# Designing a minibinder against the benzoate 1,2-dioxygenase beta subunit

The target was the beta subunit of benzoate 1,2-dioxygenase from the pseudomallei group.

Target sequence: MKTIDLADIQAFLYRESRLLDDKAWDAWLDCYRADAVFWMPSWDDADALVTDPQREISLIYYPNRQGLEDRVFRIKTERSSATVPDTRTSHNIANVERESADGDVHTVRFNWHTLSYRYKTVSSYFGMSRYAIDFSGDAPKIVSKYVVLKNDYINQLIDIYHI

Starting binder sequence: GKEDIIYREIDGLRVKIEIKKEVAEVYFKDEDEEEGFEEGDEPVIEVDLKNLNEFSMIGNFEISLKVIYKTLKVVKDYLEQ

Modelled complex:
Amino acid sequence: MKTIDLADIQAFLYRESRLLDDKAWDAWLDCYRADAVFWMPSWDDADALVTDPQREISLIYYPNRQGLEDRVFRIKTERSSATVPDTRTSHNIANVERESADGDVHTVRFNWHTLSYRYKTVSSYFGMSRYAIDFSGDAPKIVSKYVVLKNDYINQLIDIYHI
Amino acid sequence: GKEDIIYREIDGLRVKIEIKKEVAEVYFKDEDEEEGFEEGDEPVIEVDLKNLNEFSMIGNFEISLKVIYKTLKVVKDYLEQ
Repeated sequence: MKTIDLADIQAFLYRESRLLDDKAWDAWLDCYRADAVFWMPSWDDADALVTDPQREISLIYYPNRQGLEDRVFRIKTERSSATVPDTRTSHNIANVERESADGDVHTVRFNWHTLSYRYKTVSSYFGMSRYAIDFSGDAPKIVSKYVVLKNDYINQLIDIYHI
Repeated sequence: GKEDIIYREIDGLRVKIEIKKEVAEVYFKDEDEEEGFEEGDEPVIEVDLKNLNEFSMIGNFEISLKVIYKTLKVVKDYLEQ
């Protein structure tokens, strides 16, 4: 069993965010275990986060990494269009806290803020995320990415690279 | 496929949902706009009827996430009737 401190967790989180900002899609996908869950719930009509992604609507929900792989493929295809400007992002992560550890799987939470630039417009998205990260192998792998978006209005499509 | 049009008022917006073969197209107008929905209006959201988590915002405007949730719920309820 490995000794994992907060600095190890922060280094991984910073790398995962940098890979998105650098559009290093394949390296970014490799941060995820093949069975990783990727979930951004909706806020329901009672202003509560939905709790069952199988029965309730989510903003994004992938039960394993295949959905992320498919989305990355579509992003690469869309980017080949000469008439569509690329989105530029800057992910900012703060207030990283370890919530628990179960063997080599560590659950962490943090606040995030992503600036996004496209079409001469800066958009700002923010919220809280909870990751379960498996440190058992040669490199950390995300087992679960849970993202709470705290914006209640959006002016552009939010996608996997904003969060 | 089933083709239908649903009209709703959601949180100060007038909402038109056009159910097509494989997608639903969603249109919004403020409740205080003089004109109703017209031929030639552009949809704002396109929803995949096979997987409601797969939707696209195809118009560029500001919208409440609560309105999005309620709109998707209308589509879901329609498909389950």

Every structure and effect on binding described here was predicted by computation rather than measured.

## Trial 1: F61A

The F61A variant was predicted to bind about as well as the starting design, which remained the running best. In this binder loop, phenylalanine and alanine alike only grazed target I154 and N155, suggesting that the ring contributed little.

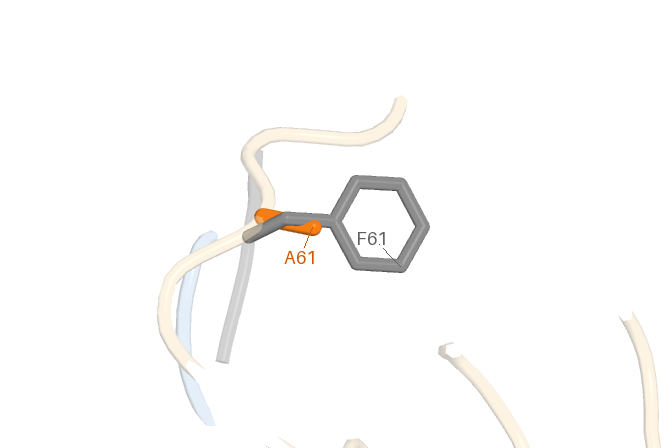
F61A is shown with the old side chain gray and the new one orange; target residues, blue in close-ups, are too distant to be drawn here. Throughout, dashed lines are the polar contacts of just the one model drawn; the discussion ignores those that don't recur across predictions.

## Trial 2: L65I

Computed affinity following L65I was essentially unchanged, and leucine stayed. From the binder's first helix, L65 nestled against target L59, L149, D152 and I154 and shared a backbone hydrogen bond with D152. Isoleucine preserved these contacts and added target W43, while binder K66 met target D47. This largely hydrophobic patch apparently accepted either isomer.

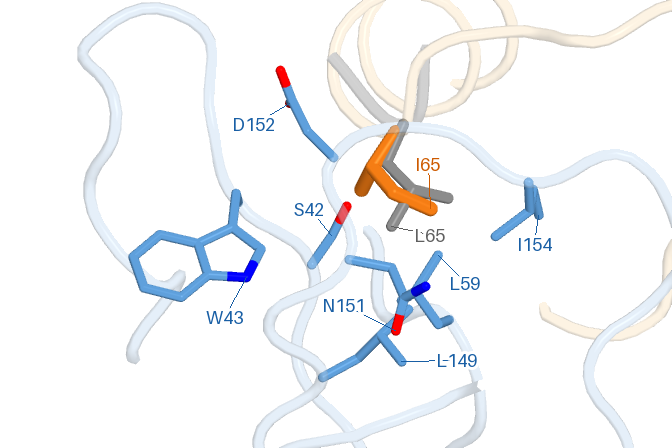
L65I is shown with target W43, L59, L149, D152 and I154.

## Trial 3: L65K

Modelled binding after L65K fell below that of the running best, and the substitution was rejected. The variant could not be placed reliably on the target, so its contacts were unknown. A likely cause was the cost of burying a charge among target L59, L149 and I154, where both hydrophobic side chains had fitted.

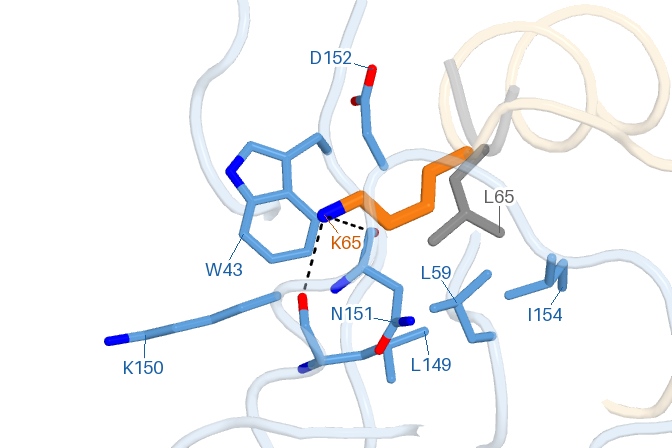
L65K is shown with target W43, L59, L149, D152 and I154.

## Trial 4: N53L and S64V

With N53L and S64V, the target was expected to be held about equally tightly, and neither loop substitution was kept. Binder position 53 traded a hydrogen bond to the backbone of target S58 for packing against target Y61. Binder S64 had rested against target Y153, whereas valine only brushed it and D152. Elsewhere, binder N60 reached target Y119, and binder I63 replaced I68 against target I154. Gains and losses may have cancelled.

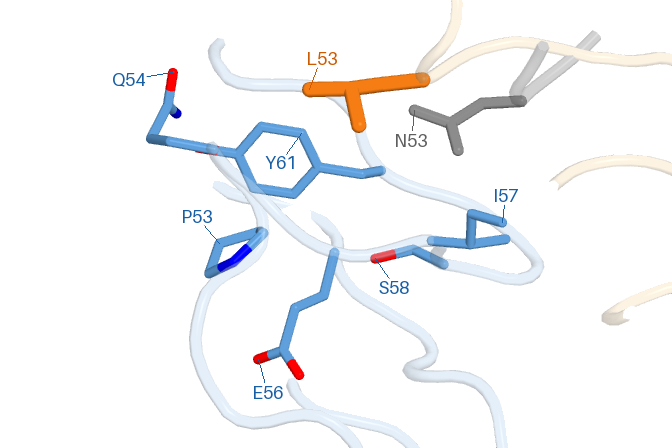
N53L is shown with target P53, I57, S58 and Y61.

## Trial 5: K66N and K76L

The variant carrying K66N and K76L was predicted to be a weaker binder than the running best and was dropped. On the binder's first helix, K66 had lain at the edge of target D44, D45 and D47, and K76 against target I57. No dependable bound structure emerged for the variant. Removing positive charge near an acidic loop may have hurt, but neither substitution was tested alone.

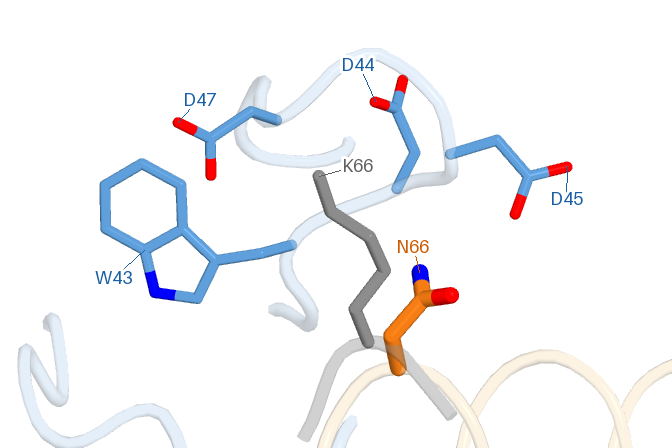
K66N is shown with target W43, D44, D45 and D47.

## Trial 6: E62L

Predicted affinity following E62L turned out about the same, so glutamate stayed. Both side chains lay against target Y153 and N155 from a binder loop, suggesting that this contact did not require a charge.

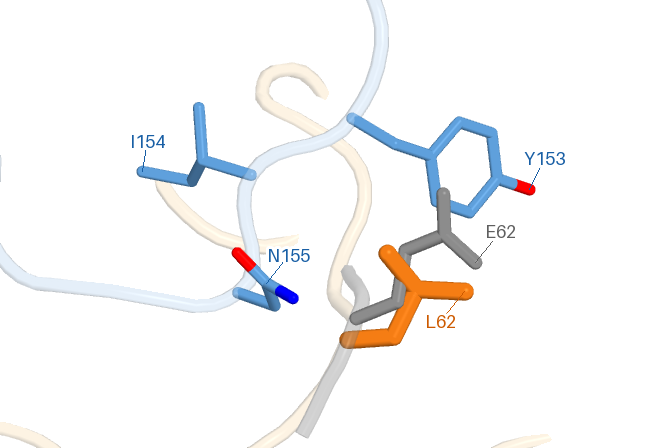
E62L is shown with target Y153, I154 and N155.

## Trial 7: E62N

After E62N, modelled binding moved neither up nor down, and the running best stood. The shorter asparagine still reached target Y153 but lost N155. Binder position 62 thus tolerated acidic, hydrophobic and neutral polar residues.

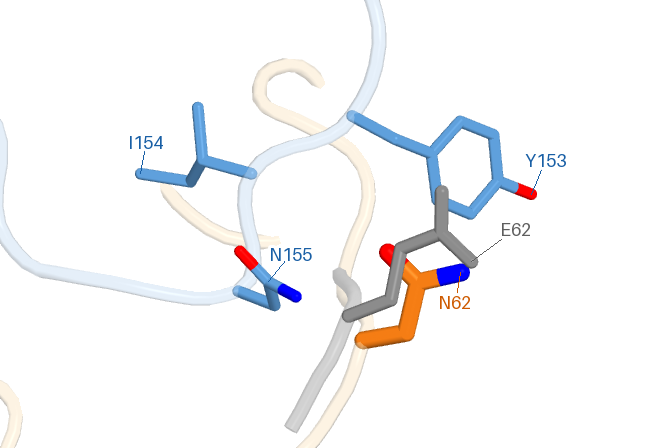
E62N is shown with target Y153, I154 and N155.

## Trial 8: E33D

With E33D, the binder was expected to hold the target about as tightly, and the substitution was not kept. Neither acid made lasting contact with the target from this binder loop, so shortening the side chain presumably left the interface alone.

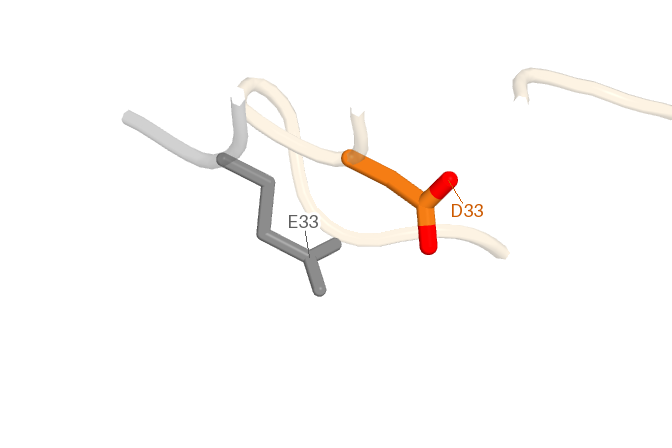
E33D is shown with no target residue near enough to be drawn.

## Trial 9: S56F

The S56F variant was predicted to be a stronger binder and became the running best. On the binder's fifth strand, serine had only skimmed target L157, whereas phenylalanine lay against target R71 and R74. An aromatic ring can pack along arginine and attract its positive charge, which plausibly explained the gain.

Nearby contacts also shifted. Binder E46 took over from E54 in a salt bridge to target R74, and binder N53 gained hydrogen bonds to the backbones of target P53 and Y61. Binder I68 lost contact with target I154.

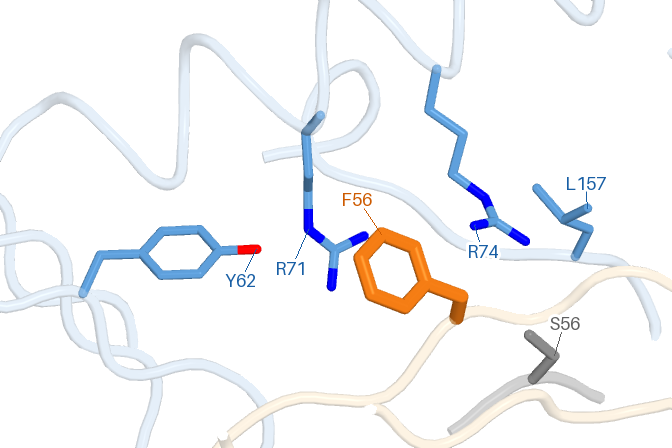
S56F is shown with target Y62, R71, R74 and L157.

## Trial 10: N53L and F56W

Computed affinity following N53L and F56W was about level with the running best, so both were discarded. Tryptophan kept the contacts with target R71 and R74, consistent with an aromatic ring suiting them. Leucine lost the hydrogen bonds from binder N53 to target P53, S58 and Y61 and found no stable partner. Either those bonds mattered little or tryptophan offset their loss.

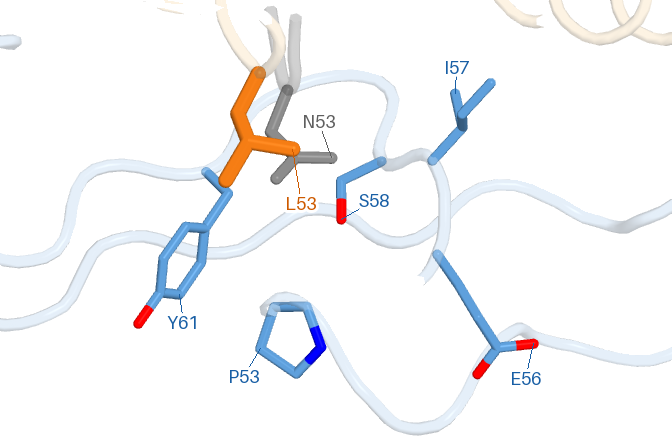
N53L is shown with target P53, E56, I57, S58 and Y61.

## Trial 11: E54I

Modelled binding after E54I moved upward, and this loop substitution joined S56F in the running best. Glutamate had touched and hydrogen-bonded to target Y62, while isoleucine instead bonded through its own backbone to R71 on a target helix. Binder F55 shifted from target L59 to R71. Binder N53 settled against target Y62, rearranged its bond to target Y61 and lost the one to target P53. The benefit may have come from repositioning the loop, since the new side chain showed no packing of its own.

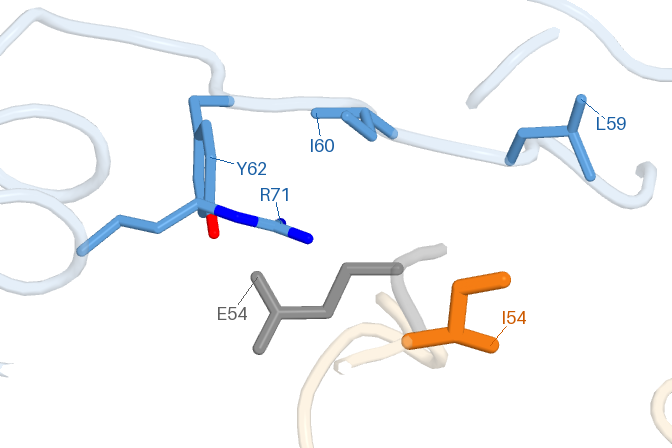
E54I is shown with target L59, I60, Y62 and R71.

## Trial 12: F61H

With F61H, the target was expected to be held far more weakly, and phenylalanine was retained. Both rings made only glancing contact with target I154, N155 and Q156. However, hydrogen bonds vanished from binder I54, G59 and E62 to target R71, L157 and Y153, respectively, although binder S64 and I68 gained packing.

Histidine may have disturbed the loop. Alanine had been tolerated here in the starting design, so the result did not establish a need for phenylalanine, and the residue's own contacts did not explain so large a drop.

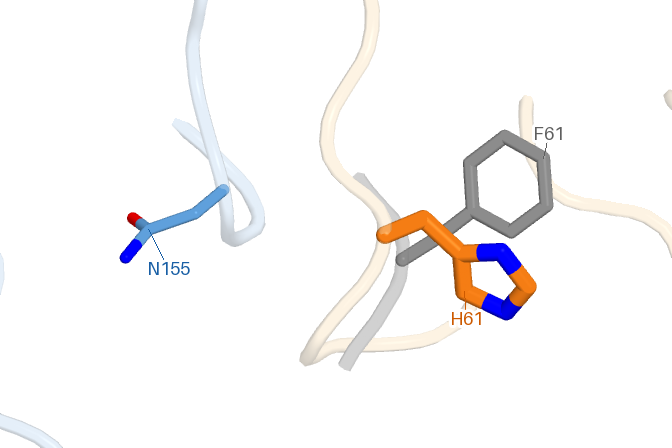
F61H is shown with target N155.

## Trial 13: M57W

The M57W variant was predicted to bind more weakly than the running best and was set aside. Methionine, on the binder's fifth strand, had only grazed target R74 at this stage. Tryptophan pressed against that arginine, and binder S64 met target Y153. Yet binder I54 and G59 lost their hydrogen bonds to target R71 and L157, and binder N60 left target Y119. The bulky ring may have displaced its neighbours.

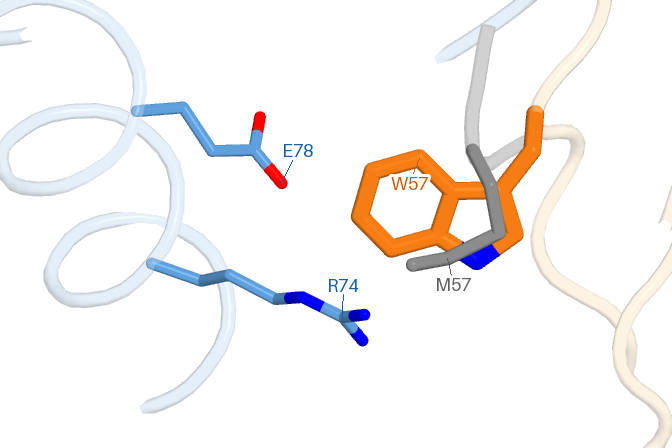
M57W is shown with target R74 and E78.

## Trial 14: N60Y

Predicted affinity following N60Y turned out lower, so asparagine stayed. It had rested against target Y119 from a binder loop, whereas tyrosine merely brushed target N155. The larger residue probably fitted poorly, and a new contact between binder S64 and target Y153 did not compensate.

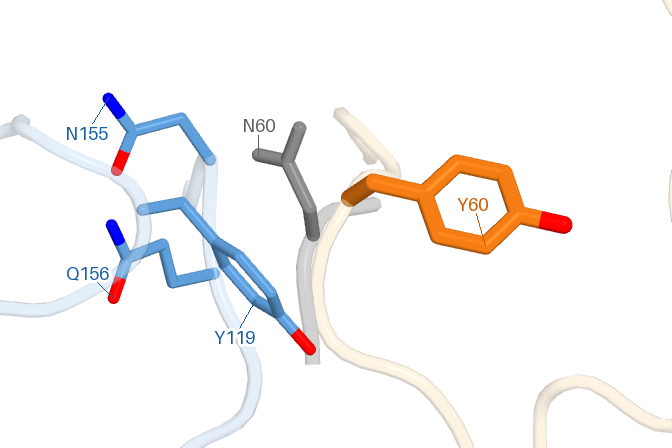
N60Y is shown with target Y119, N155 and Q156.

## Trial 15: I45M and L72K

Modelled binding after I45M and L72K rose above that of the running best, and both were carried forward. Position 45, on the binder's fourth strand, had no persistent target contact before or after. On the binder's first helix, K72 kept leucine's contact with target I57 and added hydrogen bonds to the backbones of target S58 and L59. Lysine suits such a site because its hydrocarbon stem can pack while its amino group reaches backbone carbonyls. L72K was therefore the likelier contributor, although no variant isolated it.

Elsewhere, binder I54 and M57 gained packing against target L157 and I154, respectively, and binder N53 exchanged packing for a hydrogen bond with target Y62. Binder E46 lost its salt bridge to target R74, and binder I54 its bond to target R71.

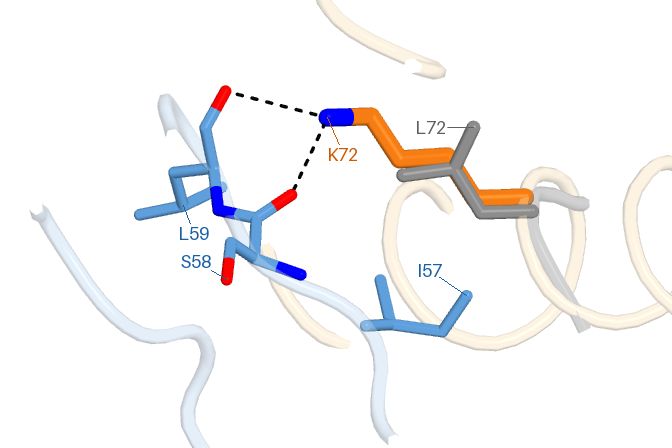
L72K is shown with target I57, S58 and L59.

## The final design

The overall best design carried I45M, E54I, S56F and L72K. It was predicted to bind far better than the starting design, with a confidently modelled interface.

Final binder sequence: GKEDIIYREIDGLRVKIEIKKEVAEVYFKDEDEEEGFEEGDEPVMEVDLKNLNIFFMIGNFEISLKVIYKTKKVVKDYLEQ

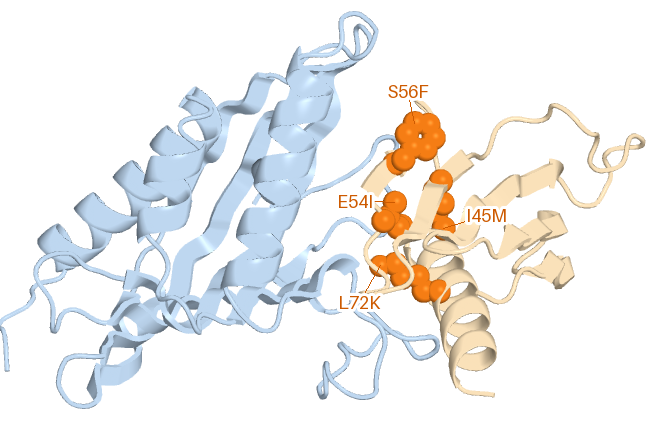
The final complex is shown with the target pale blue, the binder pale orange and the side chains that differ from the start as orange spheres.

## What this target wants from a binder

The predictions favored leucine or isoleucine at binder position 65, against target L59, L149 and I154. Along the same helix, binder Y69, K72 and K76 gathered around target I57, the lysines also bonding to target backbone, while binder K66 paired with target D47. Backbone hydrogen bonds joined binder positions 61, 63 and 65 to target N155, I154 and D152.

They also favored isoleucine over glutamate at binder position 54 and an aromatic residue at 56, although the contacts of F56 with the target's arginines did not persist in the final model. Methionine suited binder position 57, against target I154, Q156 and L157. A compact polar asparagine suited position 60, bonding to target Y119, T121 and Q156. Binder position 62 was permissive.

The changes to avoid in the binder, according to the predictions, were lysine at 65, histidine at 61, bulky aromatics at 57 or 60, and the joint replacement of K66 and K76 by neutral residues.